Side-chain replacements in a minibinder against a chemoreceptor zinc-binding protein

The site on this chemoreceptor zinc-binding protein from Pseudomonadota posed a problem of mixed chemistry. Its helices exposed aliphatic and aromatic side chains among amides and charged groups, so a binder had to cover nonpolar surface without leaving polar atoms stripped of water and unpaired.

Target sequence: MSAFFFQRINDHIQYLNRLQRALDKAEDFTCSTCHECKLGIWFDQEGKDEVTACGMDPQALAEPHTAFHDACFRALECRHAGDAAGERAAITEMYKHSNTLINLLMELDKAGQAKK

The starting design was a three-helix minibinder of 63 residues: QSSEEIFSIWEEASKEIRKASDSEKKKIAEKALEELKKIPVEGEFEKEFFKQLYKIFLYILNH

In silico complex, binder last:
């Protein structure tokens, strides 16, 4: 796996861990938008063209990434409303979107290895 | 607690992988998969996190 995609996957796992720790301790957590994380910054600047060059529709990567960050905001909304079941459901959706996103990043890594 | 154990496997393996050769990365991923299998996982998002790491380590082992 390339160092770039490995680091983007690690950034994502660290984000989920920070969220989980904050929730376990009943502490505040500030969600970022999909444009503020390192993956989003790369995607907005260079990644759309790189994804296209690998034969993938950039929207296929953007959709689960946006859904991940939207689910984070939904989890916080549920927490603030005292809706524990809604909060857990939103966190589960975050992990599901995360799995979709990581699978796509591994496909991009595989395509990049074939070109080299 | 199971999420903490799962994350601890990722932390240890990812640090080693970053400084390892390609053949060493496969050995690290194989060991991490064996450790991951030992964790009794309950809870819906904990199962998703387990699956996530399982897929990543399997990818590294096979590529």
């Amino acid at each position: 796996m390339s160092a770039f995609f490995f680091q983007r996957i690690n950034d994502h796992i660290q984000y989920l861990n920070r969220l989980q720790r904050a929730l376990d301790k009943a502490e505040d957590f500030t969600c970022s938008t999909c444009h503020e994380c390192k993956l989003g910054i790369w995607f907005d600047q260079e990644g759309k063209d790189e994804v296209t060059a690998c034969g993938m529709d950039p929207q296929a990567l953007a959709e689960p990434h946006t859904a991940f960050h939207d689910a984070c905001f939904r989890a916080l909304e549920c927490r603030h409303a005292g809706d524990a079941a809604g909060e857990r459901a939103a966190i589960t959706e975050m992990y599901k979107h995360s799995n979709t996103l990581i699978n796509l990043l591994m496909e991009l890594d595989k395509a990049g290895q074939a070109k080299k | 607690q199971s999420s903490e154990e799962i994350f601890s496997i990722w932390e240890e393996a990812s640090k080693e992988i970053r400084k390892a050769s390609d053949s060493e990365k496969k050995k690290i991923a194989e060991k991490a998969l064996e450790e991951l299998k030992k964790i009794p996982v309950e809870g819906e998002f904990e199962k998703e996190f387990f699956k996530q790491l399982y897929k990543i380590f399997l990818y590294i082992l096979n590529h």

All structures and effects on binding described here were computed estimates, and none was measured. Each trial altered the best design so far, called the template, and was compared with it. Replaced residues always belong to the binder, and the partners they touch to the target.

Trial 1 introduced Glu4→Asp/Phe7→Trp/Phe45→Leu/Glu48→Lys. Glu4 had paired with target Arg21, and Phe7 had covered Ile13, Gln14 and Asn17. Phe45 and Glu48 both lay against target Tyr95, with Glu48 also hydrogen-bonded to Asn99. Predicted affinity was essentially unchanged, and the template stayed. Asp4 kept the salt bridge, Trp7 and Leu45 touched less of the target, and Lys48 lost the Asn99 bonds. New hydrogen bonds elsewhere may have compensated.

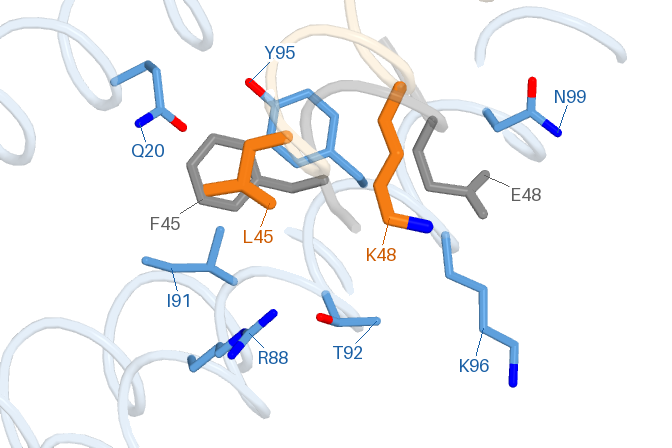
Phe45→Leu/Glu48→Lys near target Ile91, Tyr95 and Asn99, with old side chains gray, new ones orange and target residues blue. Only one of the repeated predictions is pictured each time, with dashes for its possible hydrogen bonds; a bond that most other predictions lack is treated as absent in the text.

Trial 2 made Phe49→Val/Ile56→Tyr in helix 3, where Phe49 had rested on target Ile13 and Tyr95, and Ile56 on Ile9 and Ile102. The variant was predicted to bind far worse and was dropped. It could not be placed reliably on the target. A cavity at 49 or crowding at 56 was plausible, but no contacts were available to confirm either.

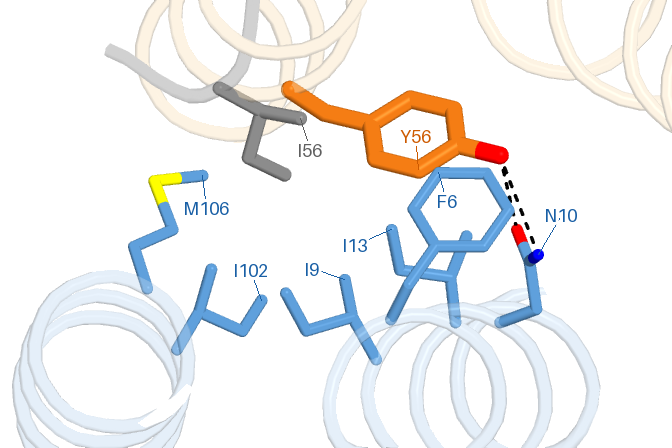
Ile56→Tyr beside target Ile9, Ile13 and Ile102.

Trial 3 tested Arg18→Ala, shortening a helix 1 side chain that had leaned on target Phe6. Predicted affinity was higher, and this design became the template. Ala18 had no persistent partner, while binder Ser3 gained a hydrogen bond to target Asp24, and binder Lys25 one to the Met1 backbone. Removing a flexible, charged group from nonpolar surface may have let the binder settle more favorably.

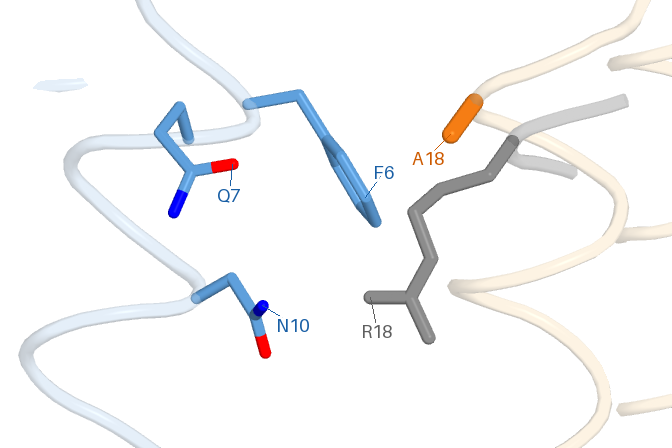
Arg18→Ala near target Phe6, Gln7 and Asn10.

In trial 4, Glu11→Lys/Phe45→Arg replaced a hydrogen-bond partner of target Gln14 and a ring lying against Arg88, Ile91 and Tyr95. The modelled interaction was about as strong, so the template was retained. Lys11 lost its hold on Gln14, whereas Arg45 still touched Ile91 and Tyr95 and formed a salt bridge with Asp24. The two effects may have cancelled, or both may have been small.

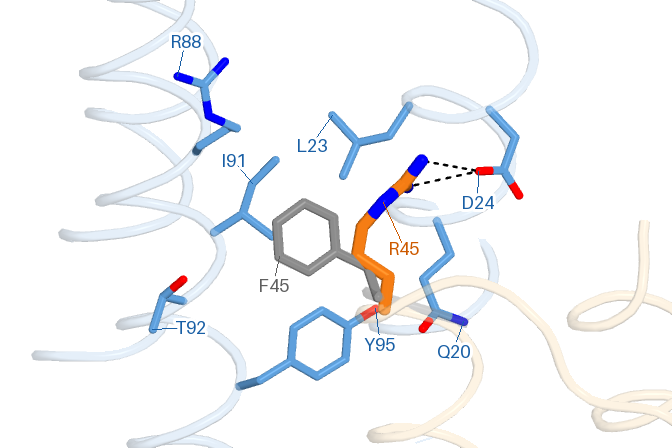
Phe45→Arg among target Asp24, Ile91 and Tyr95.

Trial 5 combined Phe49→Ile/Ile56→Gln. In this template, Phe49 touched target Leu16 and Asn17, and Ile56 sat among Ile9, Ile13 and Ile102. The pair was predicted to weaken binding greatly and was discarded. Ile49 met Gln20 and Tyr95 instead, while Gln56 kept Ile9 and hydrogen-bonded to Asn10. That bond probably could not repay the lost nonpolar packing, although neither replacement was isolated.

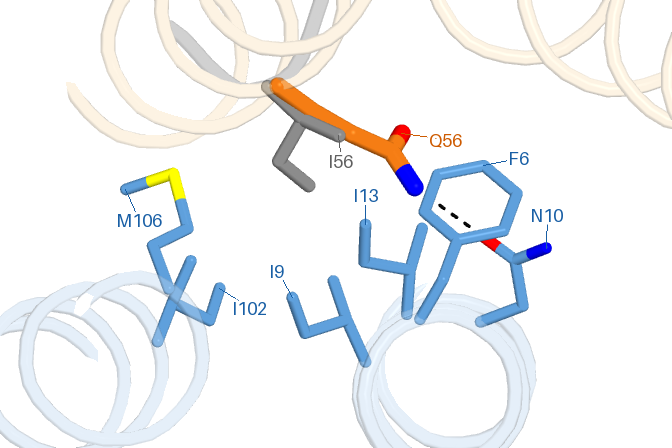
Ile56→Gln beside target Ile9, Asn10, Ile13 and Ile102.

Trial 6 made Tyr59→Trp near the end of helix 3. The tyrosine had touched target Met1, Met106 and Asp109, hydrogen-bonding to Asp109 and the backbone of Met106 and Lys110. Predicted affinity held level, and the template stood. Trp59 lay against Met1, Met106 and Lys110 without those bonds, suggesting that a broader ring could substitute for them.

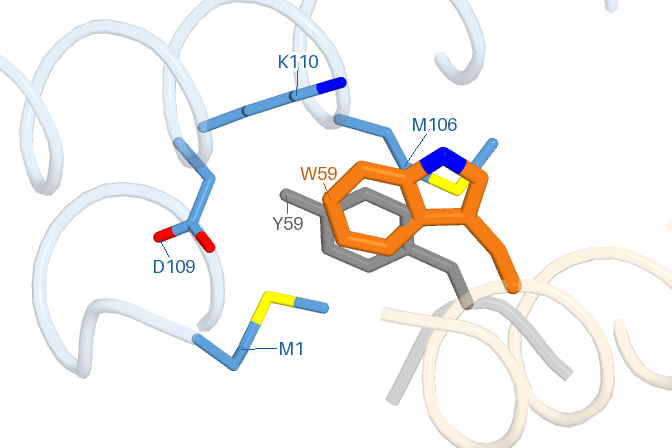
Tyr59→Trp with target Met1, Met106, Asp109 and Lys110.

Trial 7 introduced Lys25→Gln/Gln52→Leu. Lys25, in helix 2, had bonded to the backbone of target Met1. Gln52 had touched Ile102 and bonded to Ser98 and the Tyr95 backbone. The modelled interaction got stronger, and both replacements were carried forward. Gln25 preserved the Met1 bond, while Leu52 nestled against Ile13, Asn99 and Ile102. Bridging isoleucines on two target helices with a nonpolar side chain was a plausible benefit, though the gain belonged to the pair.

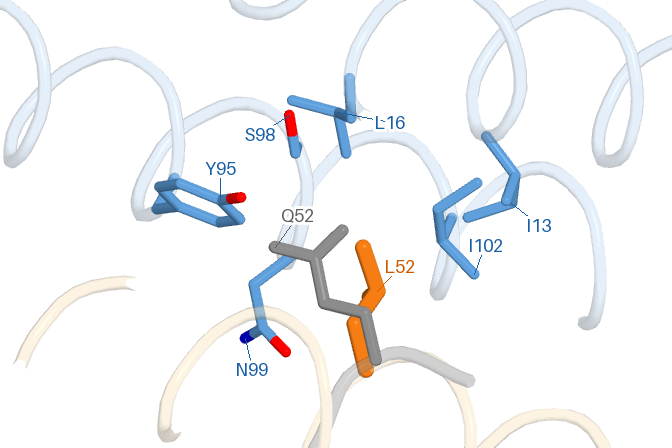
Gln52→Leu among target Ile13, Ser98, Asn99 and Ile102.

Trial 8 applied Glu4→Val/Ser14→Asp/Glu46→Asp/Leu52→Gln. Glu4 had paired with target Arg21, Ser14 had touched Phe6, Glu46 had lain near the like-charged Asp24, and Leu52 had bridged Ile13 and Ile102. Predicted affinity was far lower, and the template was kept. No dependable bound arrangement emerged. Losing the salt bridge, placing a charge beside Phe6 and making position 52 polar again could each have contributed.

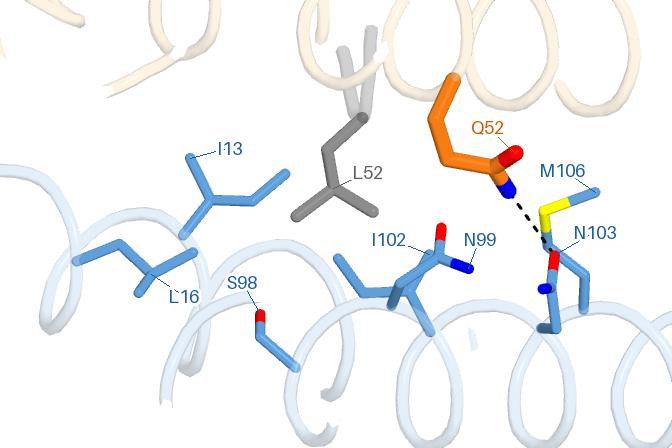
Leu52→Gln near target Ile13, Asn99 and Ile102.

Trial 9 made Ser3→Arg/Trp10→Tyr/Ala18→Leu/Ile60→Val. Ser3 had bonded to target Asp24, and Trp10 had covered Phe6, Ile9, Asn10 and Ile13. Ala18 had lacked a partner, and Ile60 had touched Met1 and Phe6. This design was predicted to bind better and became the template. Arg3 formed a salt bridge with Asp24 and a hydrogen bond to Asn17, despite the nearby positive charge of target Arg21. Leu18 reached Phe6 and Gln7, Tyr10 kept a hydrogen bond to Asn10, and Val60 stayed on Phe6. Together, the added polar and nonpolar contacts probably outweighed those surrendered.

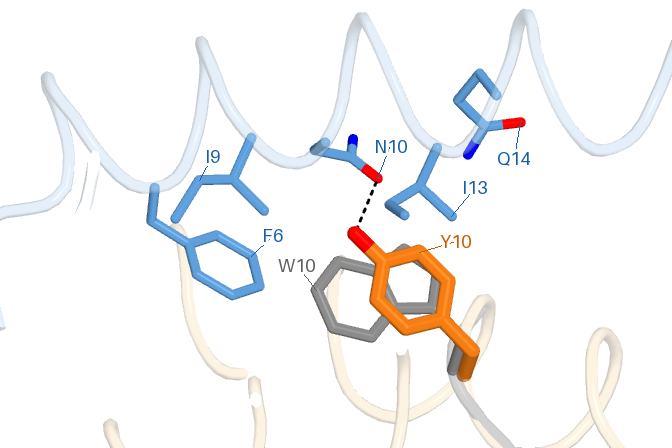
Trp10→Tyr beside target Phe6, Asn10 and Ile13.

Trial 10 tested Glu11→Lys/Ile17→Val/Phe45→Tyr/Tyr59→Glu. The original residues had engaged, respectively, target Gln14, Phe6, the patch around Ile91 and Tyr95, and the patch around Met106 and Asp109. The modelled interaction became much weaker, and none was kept. Lys11 was unpaired, Val17 remained on Phe6, and Tyr45 shifted to Thr92 and Lys96. Glu59 gained a salt bridge to Lys110 but lost Met1 and Asp109. Disruption at both ends of helix 3 was a likely cause.

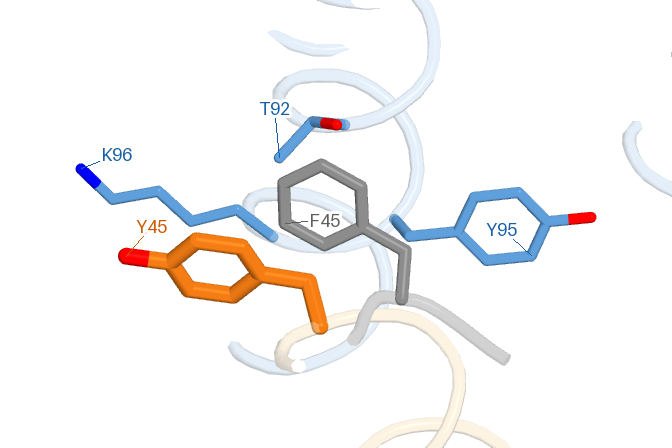
Phe45→Tyr near target Thr92, Tyr95 and Lys96, with the old binder overlaid on the new pose.

Trial 11 made Gln1→Ser at the binder's amino terminus, which had only grazed target Asp24. The two designs were comparable by the score, leaving the template in place. Ser1 found no lasting partner, as might be expected at the fringe of an interface.

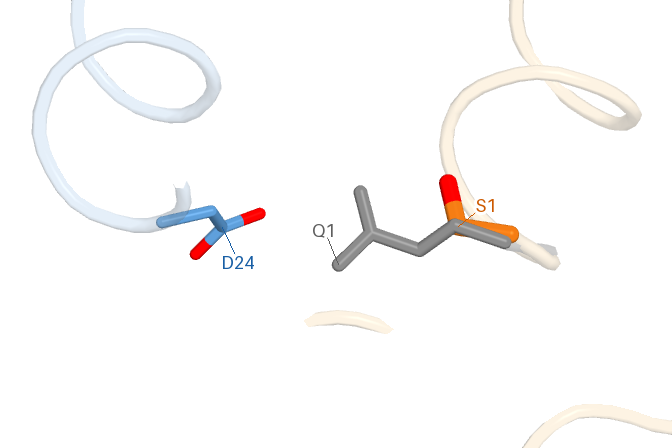
Gln1→Ser near target Asp24.

Trial 12 combined Gln1→Gly/Phe7→Tyr/Tyr10→Trp/Glu11→Ala. Gln1 had brushed target Asp24, Phe7 had rested on Gln14 and Asn17, Tyr10 had covered Asn10 and Ile13, and Glu11 had bonded to Gln14. Predicted binding hardly changed, and the template remained. Tyr7 touched Ile13 and Asn17, Trp10 regained Phe6 and Ile9, and Gly1 and Ala11 were unengaged. The Gln14 bond thus appeared dispensable, at least alongside these rings.

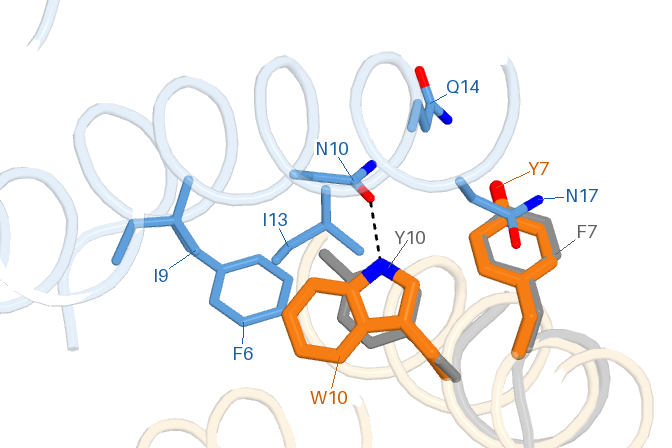
Tyr10→Trp/Phe7→Tyr along target Phe6, Asn10, Ile13 and Asn17.

Trial 13 introduced Arg3→Leu/Tyr10→His/Phe45→Leu/Lys55→Arg. Arg3 had engaged target Asn17 and Asp24, and Tyr10 had met Asn10 and Ile13. Phe45 had covered the Ile91 patch, and Lys55 had bonded to Asn99 and Asn103. The variant was far inferior by the score and was set aside. His10 and Leu45 largely preserved their contacts, but Leu3 touched only Gln20, and Arg55 bonded only to Asn99. The lost polar interactions may have accounted for part of the decline.

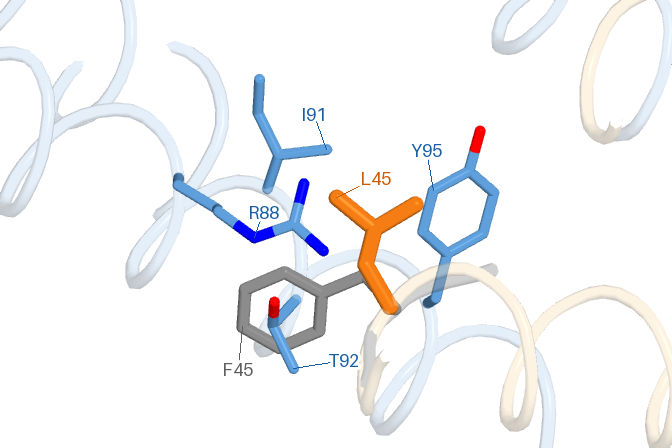
Phe45→Leu near target Arg88, Ile91 and Tyr95, with the old binder overlaid on the new pose.

Trial 14 applied Tyr10→Phe/Leu18→Ala/Phe49→Leu/Lys55→Gln. Tyr10 had bonded to target Asn10, and Lys55 to Asn99 and Asn103. Leu18 had touched Phe6 and Gln7, and Phe49 had spanned Leu16, Asn17 and Tyr95. Predicted affinity was much lower, so the template stayed. Gln55 kept both bonds, but Phe10 lost its own, Ala18 disengaged, and Leu49 reached only Tyr95. Reduced packing at 18 and 49 was a plausible explanation.

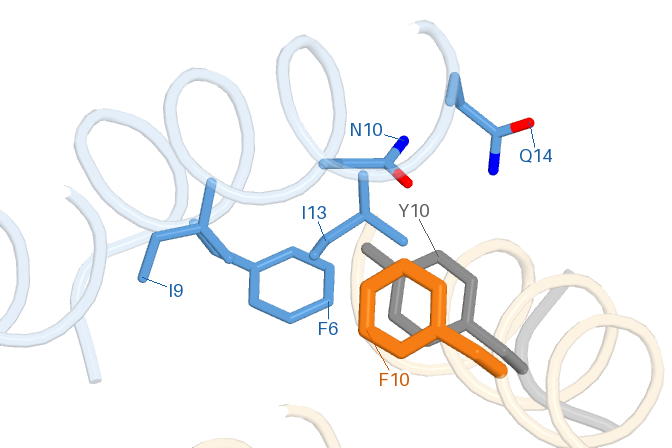
Tyr10→Phe beside target Asn10 and Ile13.

Trial 15 made Arg3→Lys/Glu44→Phe/Phe45→Met/Ile56→Thr. Arg3 and Glu44 had formed salt bridges with target Asp24 and Arg88, respectively. Phe45 had covered the Ile91 patch, and Ile56 had sat among Ile9, Ile13, Ile102 and Met106. These replacements were predicted to weaken binding sharply and were not adopted. Lys3 retained Asp24, Phe44 leaned on Arg88 and Thr92, and Met45 kept Ile91 and Tyr95. Thr56 touched only Phe6, suggesting that a small polar residue suited the aliphatic cluster poorly.

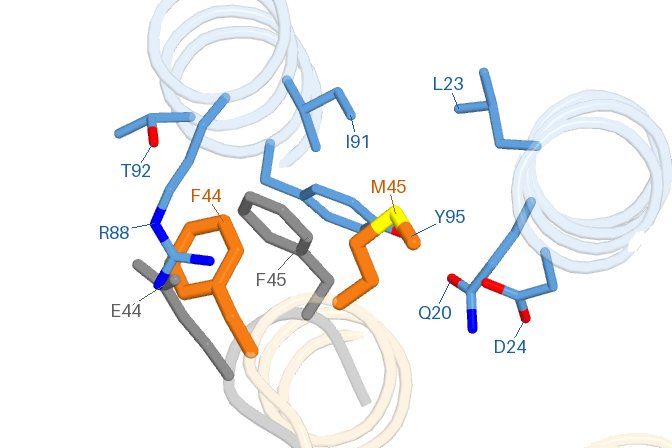
Phe45→Met/Glu44→Phe near target Arg88, Ile91, Thr92 and Tyr95.

Trial 16 tested Leu18→Lys/Leu52→Gln/Lys55→Glu/Tyr59→Phe. Leu18 had rested on target Phe6 and Gln7, and Leu52 on Ile13 and Ile102. Lys55 had bonded to Asn99 and Asn103, and Tyr59 to Asp109 and the Met106 backbone. The design was predicted to bind far worse and was rejected. Lys18 gained a bond to Gln7, and Gln52 traded Ile13 for bonds to Ser98 and the Tyr95 backbone. Glu55 and Phe59 lost their hydrogen bonds. Those losses may have compounded the cost of putting polar groups on nonpolar surface.

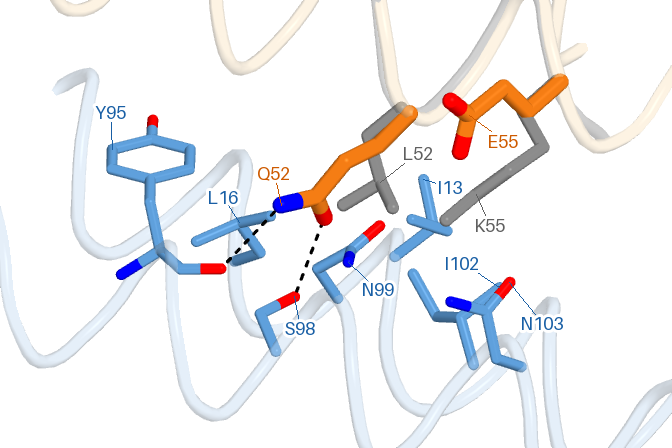
Leu52→Gln/Lys55→Glu among target Ile13, Ser98, Asn99 and Asn103.

Trial 17 combined Tyr10→Phe/Glu11→Asp/Asp22→Lys/Glu42→Lys. Tyr10 and Glu11 had bonded to target Asn10 and Gln14, while Asp22 had skimmed Met1 and the loop residue Glu42 had lacked a partner. Predicted affinity was similar, and the template was retained. Phe10 covered Phe6, Asn10 and Ile13, and Asp11 kept the Gln14 bond. The hydroxyl at 10 appeared optional, and both charge reversals probably lay too far out to matter.

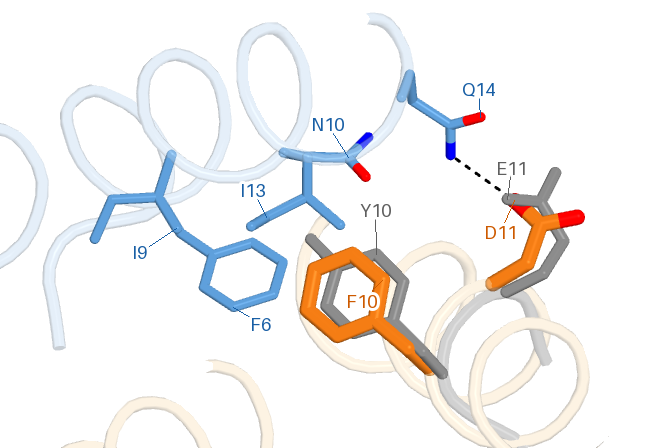
Tyr10→Phe/Glu11→Asp along target Phe6, Asn10, Ile13 and Gln14.

Trial 18 made Phe7→Leu, replacing the helix 1 ring that had rested on target Gln14 and Asn17. The modelled interaction got weaker, and phenylalanine was kept. Leu7 touched only Asn17, and binder Arg3 lost its Asn17 bond and its packing against target Arg21. Because tryptophan and tyrosine had been tolerated in combinations, a broad aromatic face probably suited this amide-rich surface better than a branched chain.

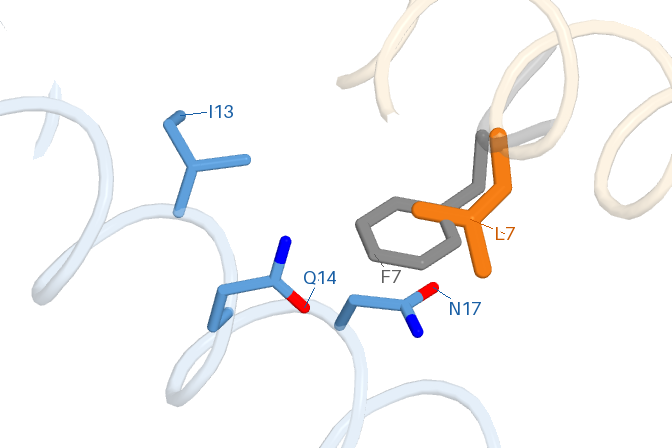
Phe7→Leu beside target Ile13, Gln14 and Asn17.

Trial 19 tested Lys55→Asn, shortening the helix 3 side chain that had bonded to target Asn99 and Asn103. Predicted binding was about the same, and the template stood. Asn55 merely brushed Asn99 and Met106, which suggested that the lysine's hydrogen bonds had offered little advantage over bonds to water.

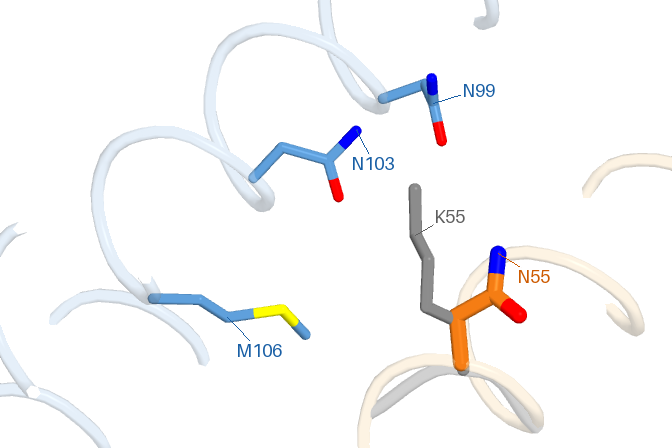
Lys55→Asn near target Asn99, Asn103 and Met106.

The best design overall came from trial 9 and differed from the start by Ser3→Arg/Trp10→Tyr/Arg18→Leu/Lys25→Gln/Gln52→Leu/Ile60→Val. It was predicted to bind far better than the starting design, through a confidently modelled interface.

Final sequence: QSREEIFSIYEEASKEILKASDSEQKKIAEKALEELKKIPVEGEFEKEFFKLLYKIFLYVLNH

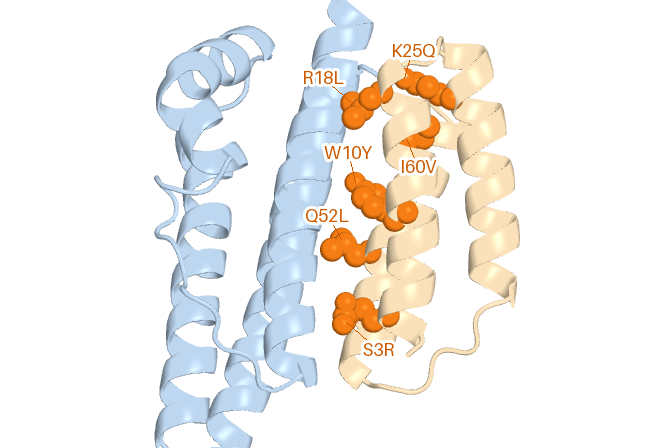
The whole final complex, with the target pale blue, the binder pale orange and side chains that differ from the start as orange spheres.

The predictions favored a binder whose helix 3 laid Phe49, Leu52 and Ile56 across the nonpolar surface formed by target Ile9, Ile13, Leu16, Tyr95, Ile102 and Met106. Every trial that replaced one of these three brought a large predicted loss, although always alongside other replacements. Aromatic rings were favored at binder position 7, over target Gln14 and Asn17, at 10, over Asn10 and Ile13, and at 59, beside Met1 and Met106, with some freedom in the choice of ring. Around this core, the preferred design placed Arg3 and Glu4 opposite target Asp24 and Arg21, and Leu18 on target Phe6, though their individual contributions were not isolated. Binder positions 1, 11 and 55 tolerated change, and position 45 gave mixed results. The predictions argued against smaller residues at 49, glutamine at 52, polar or oversized residues at 56, long positive side chains at 18, and removal of the ring at 7 or, less certainly, at 59.